The starting design was a nanobody modelled against an archaeal protein adenylyltransferase. Its CDR loops lay across a hydrophobic, largely helical patch and reached an acidic cluster beside it. The structures and outcomes described here all come from computation, and none was measured in an experiment.

Target: MKIIKEKYQPEKILIFGSRARGDHLLESDMDIIIVSSKFQGIDWIKRIREVSDLWEGLVLLEPLCYTPQEFEEKRKQIGIVNQAVKEGVEV

Starting nanobody: QVQLVESGGGLVQPGGRLRLSCAASGFTGYIRFMQWYRQSPGTERELVAAILMRRGITDYGDSVKGRFTISRDNAKTTVYLEMNSLKPEDTATYYCSAWANKADYWGRGTQVTVSS

The predicted pose of the binder on its target:
């Protein structure tokens, strides 16, 4: 997490899904949204790959990576980002 | 042993349709996402479509949006590329790839030729 924060200086990080609800299995993946202006101009899938490569935790990371503009658009739509804003834990 | 096997390529007329399949086998961990790339002779590989396997979230290259659809069958660990309104510019070798355990895996490719 520290290396990711240093590289992308994110405006927002949300943990969501089973880990946010507290009903996760010990080895469950970590569902996370990362919002950073540093993602501008980077392919959506490349963002996920790069963030995952920097992750050194024991559980596997499932990141969704958005610019602030993308995040604001996605949170207004019915879907995973909207649900994550409702149930997520900001870190 | 890890394998990605593409199928469904072929020769088709402009305006036609094809469905590509990529079957993944031998993976011991979860595949995080799968992708389709394409390459014509003398060009760099171009991302066509990607899908996050667990949540089904997709993304597409600009040149194929609205015409191509990626989908998955998690029971078989298979992804599909539905290609509609095919154009001569879509002629390429189409490669399936999977990202698992922080490593890339690639299939051998399947040829799609769009010609009158």
């Amino acid at each position: 997490m520290k290396i990711i924060k240093e590289k992308y200086q994110p405006e927002k990080i949300l943990i969501f899904g089973s880990r946010a609800r507290g009903d996760h299995l010990l080895e469950s993946d970590m569902d996370i949204i990362i919002v950073s202006s540093k993602f501008q101009g980077i392919d959506w899938i490349k963002r996920i790959r790069e963030v995952s490569d920097l992750w050194e935790g024991l559980v596997l990371l499932e990141p969704l990576c958005y610019t602030p503009q993308e995040f604001e658009e996605k949170r207004k739509q019915i879907g995973i980002v909207n649900q994550a804003v409702k149930e997520g834990v900001e870190v | 042993q890890v394998q990605l096997v593409e199928s469904g390529g072929g020769l088709v007329q402009p305006g036609g349709r094809l469905r590509l399949s990529c079957a993944a086998s031998g993976f011991t961990g979860y595949i995080r996402f799968m992708q389709w790339y394409r390459q014509s002779p003398g060009t760099e590989r171009e991302l066509v479509a990607a899908i996050l396997m667990r949540r089904g979230i997709t993304d597409y290259g600009d040149s194929v949006k609205g015409r191509f659809t990626i989908s998955r069958d998690n029971a078989k660990t298979t992804v599909y590329l539905e290609m509609n309104s095919l154009k001569p510019e879509d002629t390429a070798t189409y490669y399936c790839s999977a990202w698992a355990n922080k490593a890339d895996y690639w299939g051998r490719g399947t040829q799609v030729t769009v010609s009158s």

Numbering runs sequentially along each chain, not by an antibody scheme. The binder's Phe33, Ala50, Leu52, Ile57 and Asp59 covered the patch around the target's Trp44, Ile45 and Ile48. Its Arg32, Arg54 and Arg55 paired with the target's acidic Asp29, Asp31 and Glu62, while Trp99 and Asp104 in CDR3 met the target's Arg49.

The first variant combined Arg55→Tyr, Ile57→Leu, Thr58→Pro and Asn101→Arg, and predicted binding improved. In CDR2, Tyr55 traded a salt bridge with the target's Asp31 for a hydrogen bond, added another to the backbone of Glu62, and packed against Phe16, Leu64 and Ile80. A ring with a polar tip plausibly suits this border between oily and acidic surface, though no mutation was tested alone. Leu57 still touched the target's Trp44 and Leu64, while Pro58 and Arg101 made little or no contact. This became the reference.

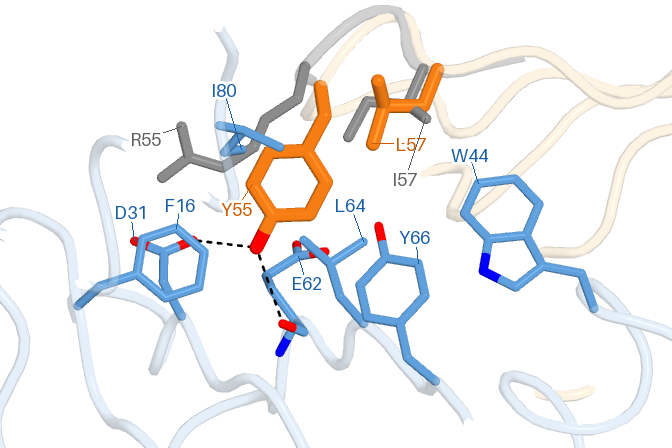
Arg55→Tyr and Ile57→Leu near the target's Phe16, Asp31, Trp44 and Leu64, with old side chains gray, new ones orange and target residues blue. The close-ups each come from a single predicted structure, whose polar contacts are dashed; only those that persist from model to model count as bonds in the text.

Asp59→Gln with Asp104→Thr left predicted binding essentially unchanged. Gln59 stayed against the target's Trp44 and gained a hydrogen bond to Asp43, while Thr104 gave up the salt bridge to Arg49. The two effects may have cancelled, or both may have been minor. The reference stayed.

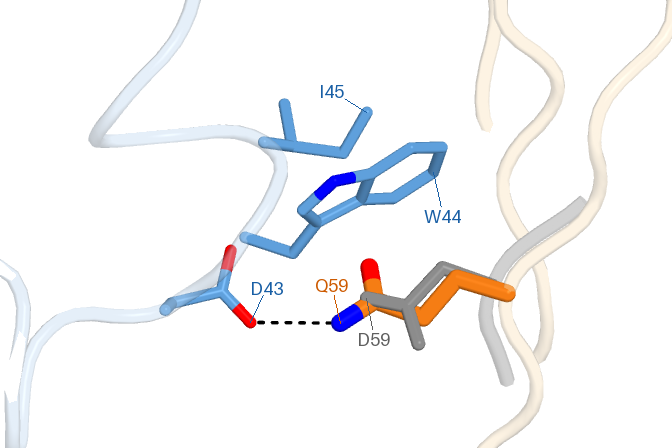
Asp59→Gln beside the target's Asp43, Trp44 and Ile45.

Arg32→Phe and Leu52→Arg were together predicted to be damaging. In CDR1, Arg32 had bonded to the target's Ser52, Glu62 and Leu61 backbone, whereas phenylalanine only rested on Leu60. Arg52 formed its own salt bridge with Glu62, but a charge placed against the target's Trp44 and Ile48 may have been a poor exchange.

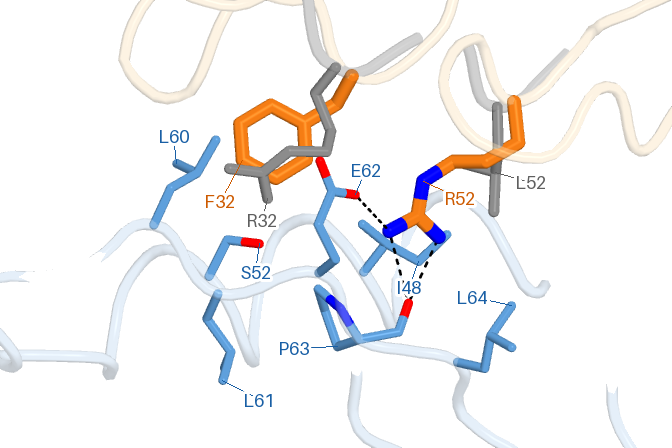
Arg32→Phe and Leu52→Arg around the target's Ile48, Leu60 and Glu62.

With Arg32→Met, Leu52→Asp, Asp59→Tyr and Trp99→Gln, predicted binding fell sharply. The binder shifted position. Met32 could not pair with the target's Glu62, and Asp52 swapped hydrophobic packing for a likely repulsive approach to that same acid. Gln99 only grazed the helix where tryptophan had packed, and a new hydrogen bond from Tyr59 to the target's Glu70 did not make up the difference.

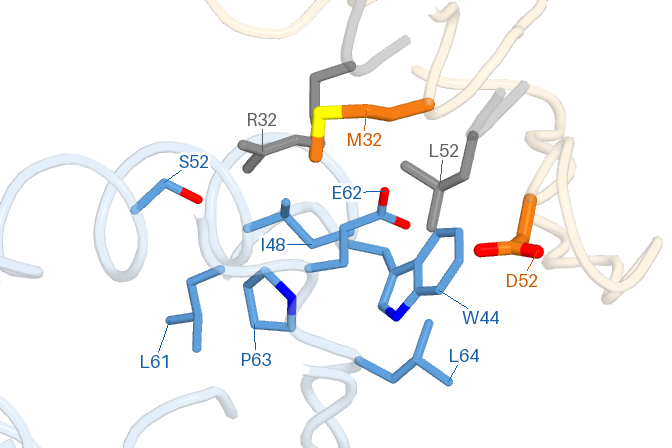
Arg32→Met and Leu52→Asp near the target's Trp44, Ile48 and Glu62.

Next came Tyr30→Phe, Arg32→Asn, Leu52→Phe and Leu57→Arg, which greatly reduced predicted binding. No reliable binding arrangement emerged, so the new contacts are unknown. The mutations removed two partners of the target's Glu62 and put bulk and charge where leucines had met Trp44.

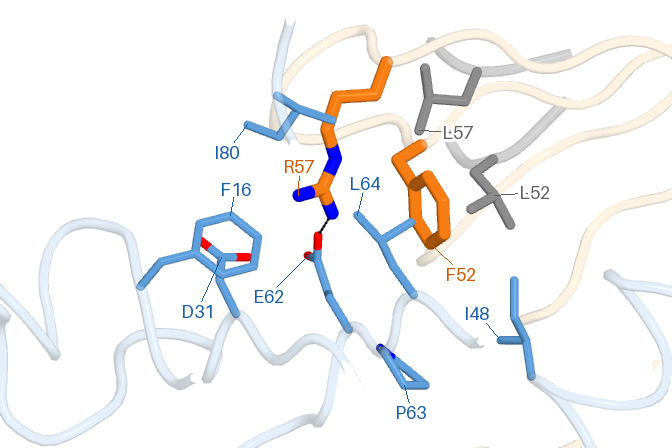
Leu52→Phe and Leu57→Arg with the target's Ile48, Glu62, Leu64 and Ile80.

Arg54→Glu, Tyr55→Ile and Asp59→Val were predicted to be severely damaging. The binder could not be placed with confidence. In the reference's position, Glu54 would have faced the target's Asp31 with a like charge, and Ile55 would have lacked tyrosine's hydrogen-bonding tip.

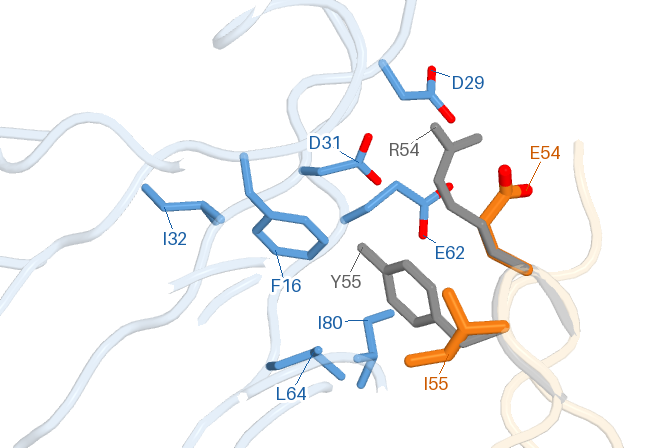
Tyr55→Ile and Arg54→Glu, overlaid on the reference pose, near the target's Phe16, Asp31 and Glu62.

The pair Tyr30→Asn and Leu52→Val was predicted to be advantageous. Asn30 let go of the target's Glu62 and only brushed Asp29, while the shorter Val52 kept Trp44 but no longer reached Ile48. These lost contacts do not explain the gain. Both mutations were carried into the new reference.

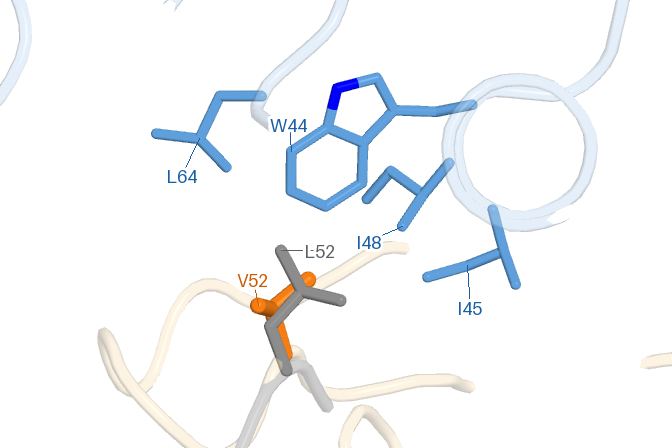
Leu52→Val beside the target's Trp44, Ile45, Ile48 and Leu64.

Phe33→Leu, Arg54→Ser, Leu57→Phe and Lys102→Gln cut predicted binding steeply. Leu33 lost touch with the target's Ile48, and Ser54 offered a hydrogen bond to Glu62 in place of the salt bridge to Asp31. Phe57 exchanged the target's Leu64 for Ile80, and Gln102 lost lysine's hold on Asp53 and the Trp55 backbone. Removing two positive charges near acidic residues probably contributed.

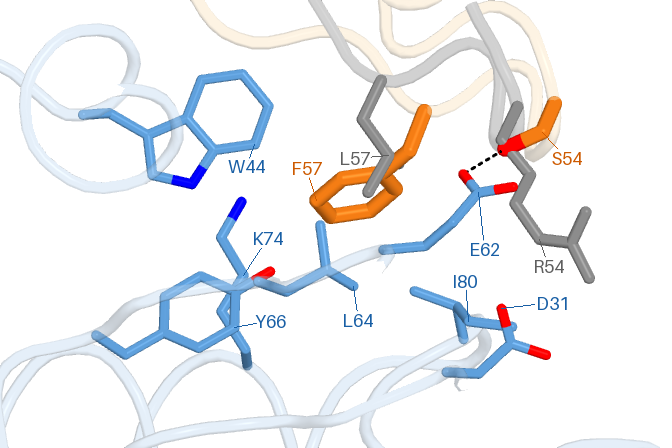
Leu57→Phe and Arg54→Ser among the target's Asp31, Trp44, Glu62 and Ile80.

A variant carrying Gln35→Trp, Tyr55→Asn, Lys102→Gly and Asp104→Tyr also had much reduced predicted binding. Its placement was uncertain. Asparagine is probably too short to span the surface Tyr55 covered, and the side chains that had met the target's Asp53 and Arg49 from positions 102 and 104 were gone too.

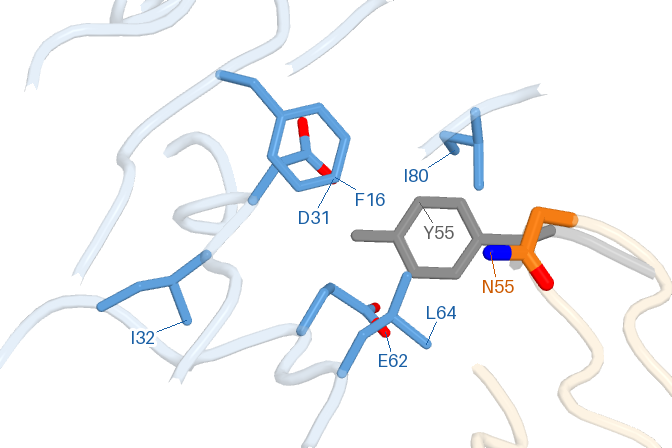
Tyr55→Asn, overlaid on the reference pose, with the target's Phe16, Asp31, Leu64 and Ile80.

Predicted binding dropped heavily with Phe33→Leu, Tyr55→Glu, Asp59→Gln and Trp99→Tyr. Of tyrosine's many partners on the target, Glu55 kept only Leu64, and it brought negative charge toward the acidic cluster. That seems the likeliest cause, since Leu33 and Tyr99 preserved their predecessors' packing and Gln59 had appeared in a tolerated variant.

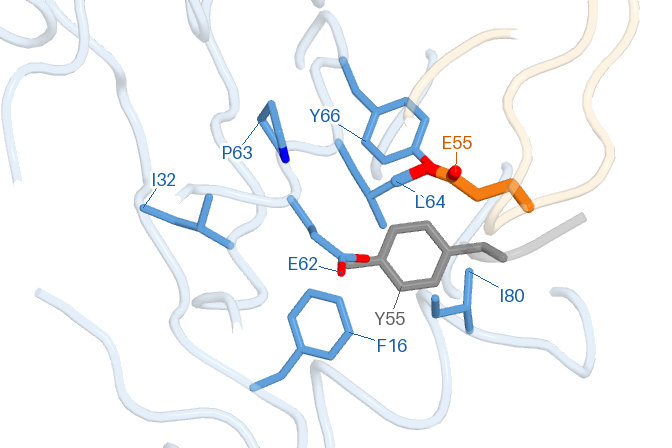
Tyr55→Glu near the target's Phe16, Glu62, Leu64 and Ile80.

Arg32→His, Arg54→Phe and Asp104→Asn were predicted to be highly damaging. No dependable complex was modelled. Each mutation removed a salt bridge, to the target's Glu62, Asp31 and Arg49 respectively. Losing the last had been tolerated earlier, which points toward the two arginines.

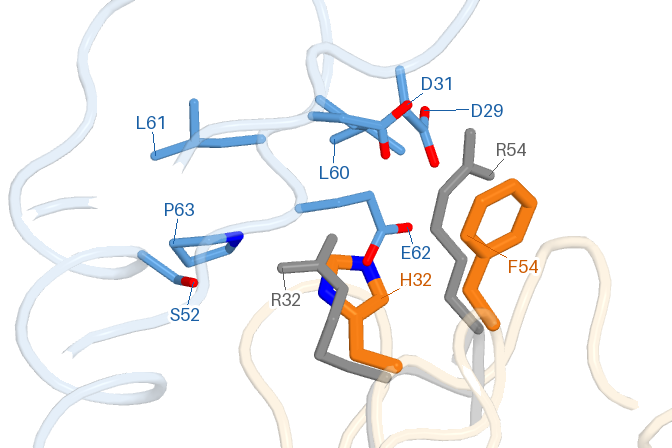
Arg32→His and Arg54→Phe by the target's Asp29, Asp31 and Glu62.

Gly29→Pro, Arg32→Val and Gln35→Glu improved predicted binding. Val32 abandoned arginine's bonds, but the binder's Arg101, previously without a steady contact, now formed a salt bridge with the target's Glu62, bonded to the Leu61 backbone and packed on Leu60. A small side chain at 32 may have made room for CDR3 to take over the job. Pro29 and Glu35 had little or no contact, so their share is unclear. This variant became the reference.

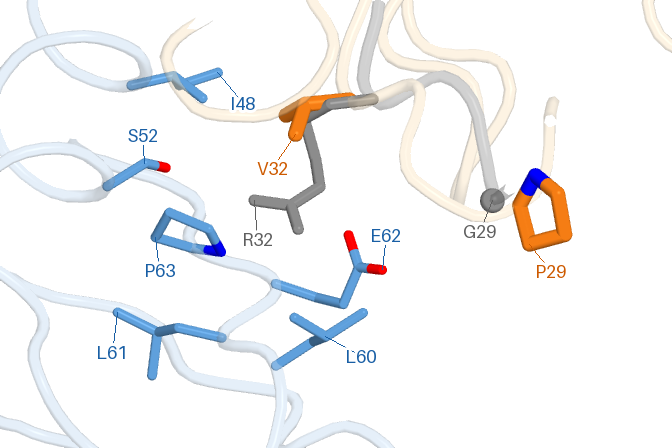
Arg32→Val and Gly29→Pro, shown with the target's Ile48, Leu60, Leu61 and Glu62.

Leu57→Glu, Pro58→Thr and Arg101→Ile brought a large reduction in predicted binding. Ile101 still touched the target's Leu60 but could not bond to Leu61 or Glu62. Glu57 found a salt bridge with the target's Lys74, though at the probable cost of placing a charge against Trp44 and Leu64. Position 58 remained peripheral.

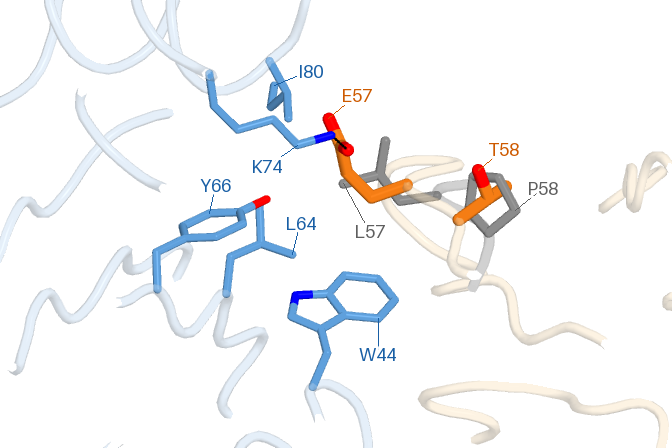
Leu57→Glu and Pro58→Thr near the target's Trp44, Leu64 and Lys74.

The combination of Phe33→Val, Arg54→Tyr and Trp99→Gln was predicted to be very damaging. Val33 reached only the target's Ile45, and Gln99 kept only Arg49, so coverage of the helix shrank. Tyr54 lost the salt bridges to the target's Asp29 and Asp31, and the binder's Arg101 left Glu62. A new salt bridge from Glu35 to the target's Arg49 did not compensate.

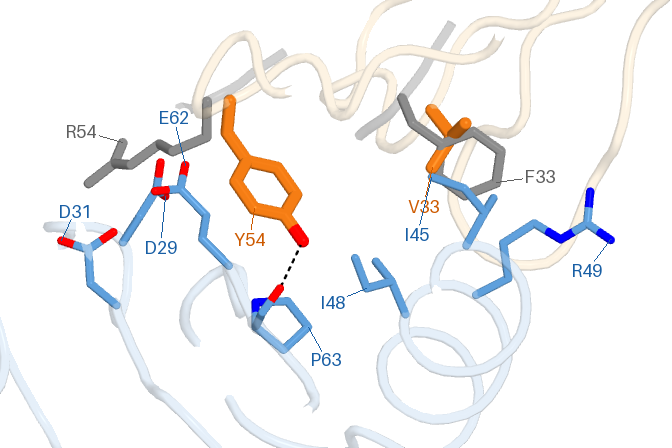
Arg54→Tyr and Phe33→Val with the target's Asp29, Asp31, Ile45 and Arg49.

After Val52→Ile, Tyr55→Asn, Pro58→Met and Arg101→Lys, predicted binding was far weaker. The binder had no well-defined position. Losing the Tyr55 ring is again a plausible cause, and lysine may not reproduce arginine's simultaneous bonds to an acid and a backbone.

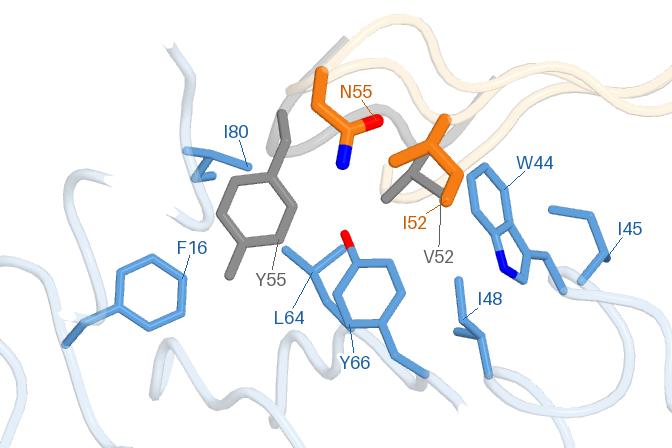
Tyr55→Asn and Val52→Ile near the target's Phe16, Trp44, Leu64 and Ile80.

Arg54→Gly, Tyr55→Arg, Leu57→Val and Asp104→Arg strongly reduced predicted binding. The modelled placement was unreliable here too. Arginine at 55 had been workable in the starting design, but now its neighbour Arg54 was missing, and Arg104 would have faced the target's positively charged Arg49.

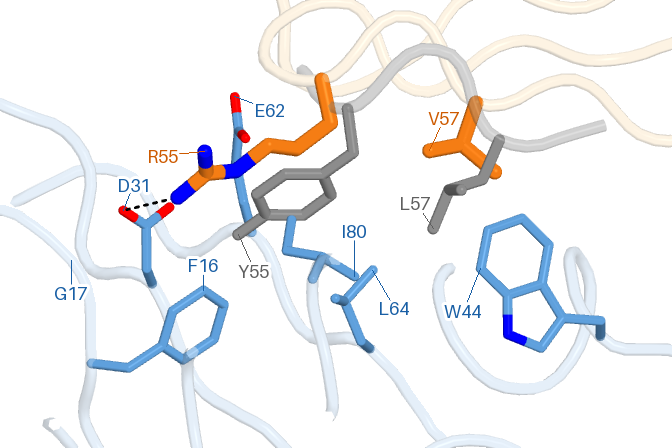
Tyr55→Arg and Leu57→Val beside the target's Phe16, Asp31, Trp44 and Leu64.

With Glu35→Pro, Arg54→Lys and Asp59→Trp, predicted binding was reduced. Lys54 kept both salt bridges to the target's Asp29 and Asp31, and Trp59 widened the packing around Trp44. However, the binder's Arg101 lost its bonds to the target's Leu61 and Glu62, and Tyr55 packed less against Asp31. Proline at 35 may have disturbed the binder's underlying strand.

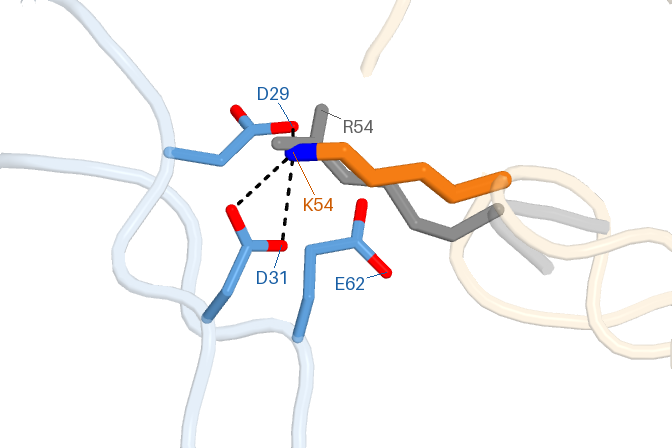
Arg54→Lys facing the target's Asp29, Asp31 and Glu62.

The best design overall was the reference established by Gly29→Pro, Arg32→Val and Gln35→Glu. It also carried Tyr30→Asn, Leu52→Val, Arg55→Tyr, Ile57→Leu, Thr58→Pro and Asn101→Arg. Its predicted binding was far better than the start's, with moderate confidence in the modelled interface.

Final nanobody: QVQLVESGGGLVQPGGRLRLSCAASGFTPNIVFMEWYRQSPGTERELVAAIVMRYGLPDYGDSVKGRFTISRDNAKTTVYLEMNSLKPEDTATYYCSAWARKADYWGRGTQVTVSS

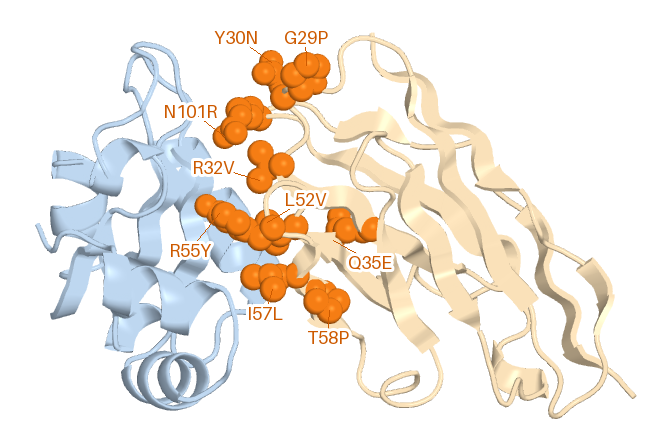
The whole final complex, with the target pale blue, the binder pale orange and side chains that differ from the start as orange spheres.

For this target, the predictions favor positive charge at the acidic cluster and hydrophobic packing beside it, although mutations always came in groups and individual roles are inferred. The binder's Arg54 pairs with the target's Asp29 and Asp31, while Arg101 serves Glu62, apparently helped by a small residue at 32. Tyrosine at 55 links the acids to the target's Phe16, Leu64 and Ile80. Compact aliphatic side chains at binder positions 52 and 57 suit the target's Trp44, and the large rings of Phe33 and Trp99 cover the helix from Ile45 to Asp53. Positions 59 and 104 appear more forgiving. The predictions argue against acids at 52, 54 or 55, charges at 52 or 57, giving up the Tyr55 ring, and leaving the target's Glu62 without an arginine partner.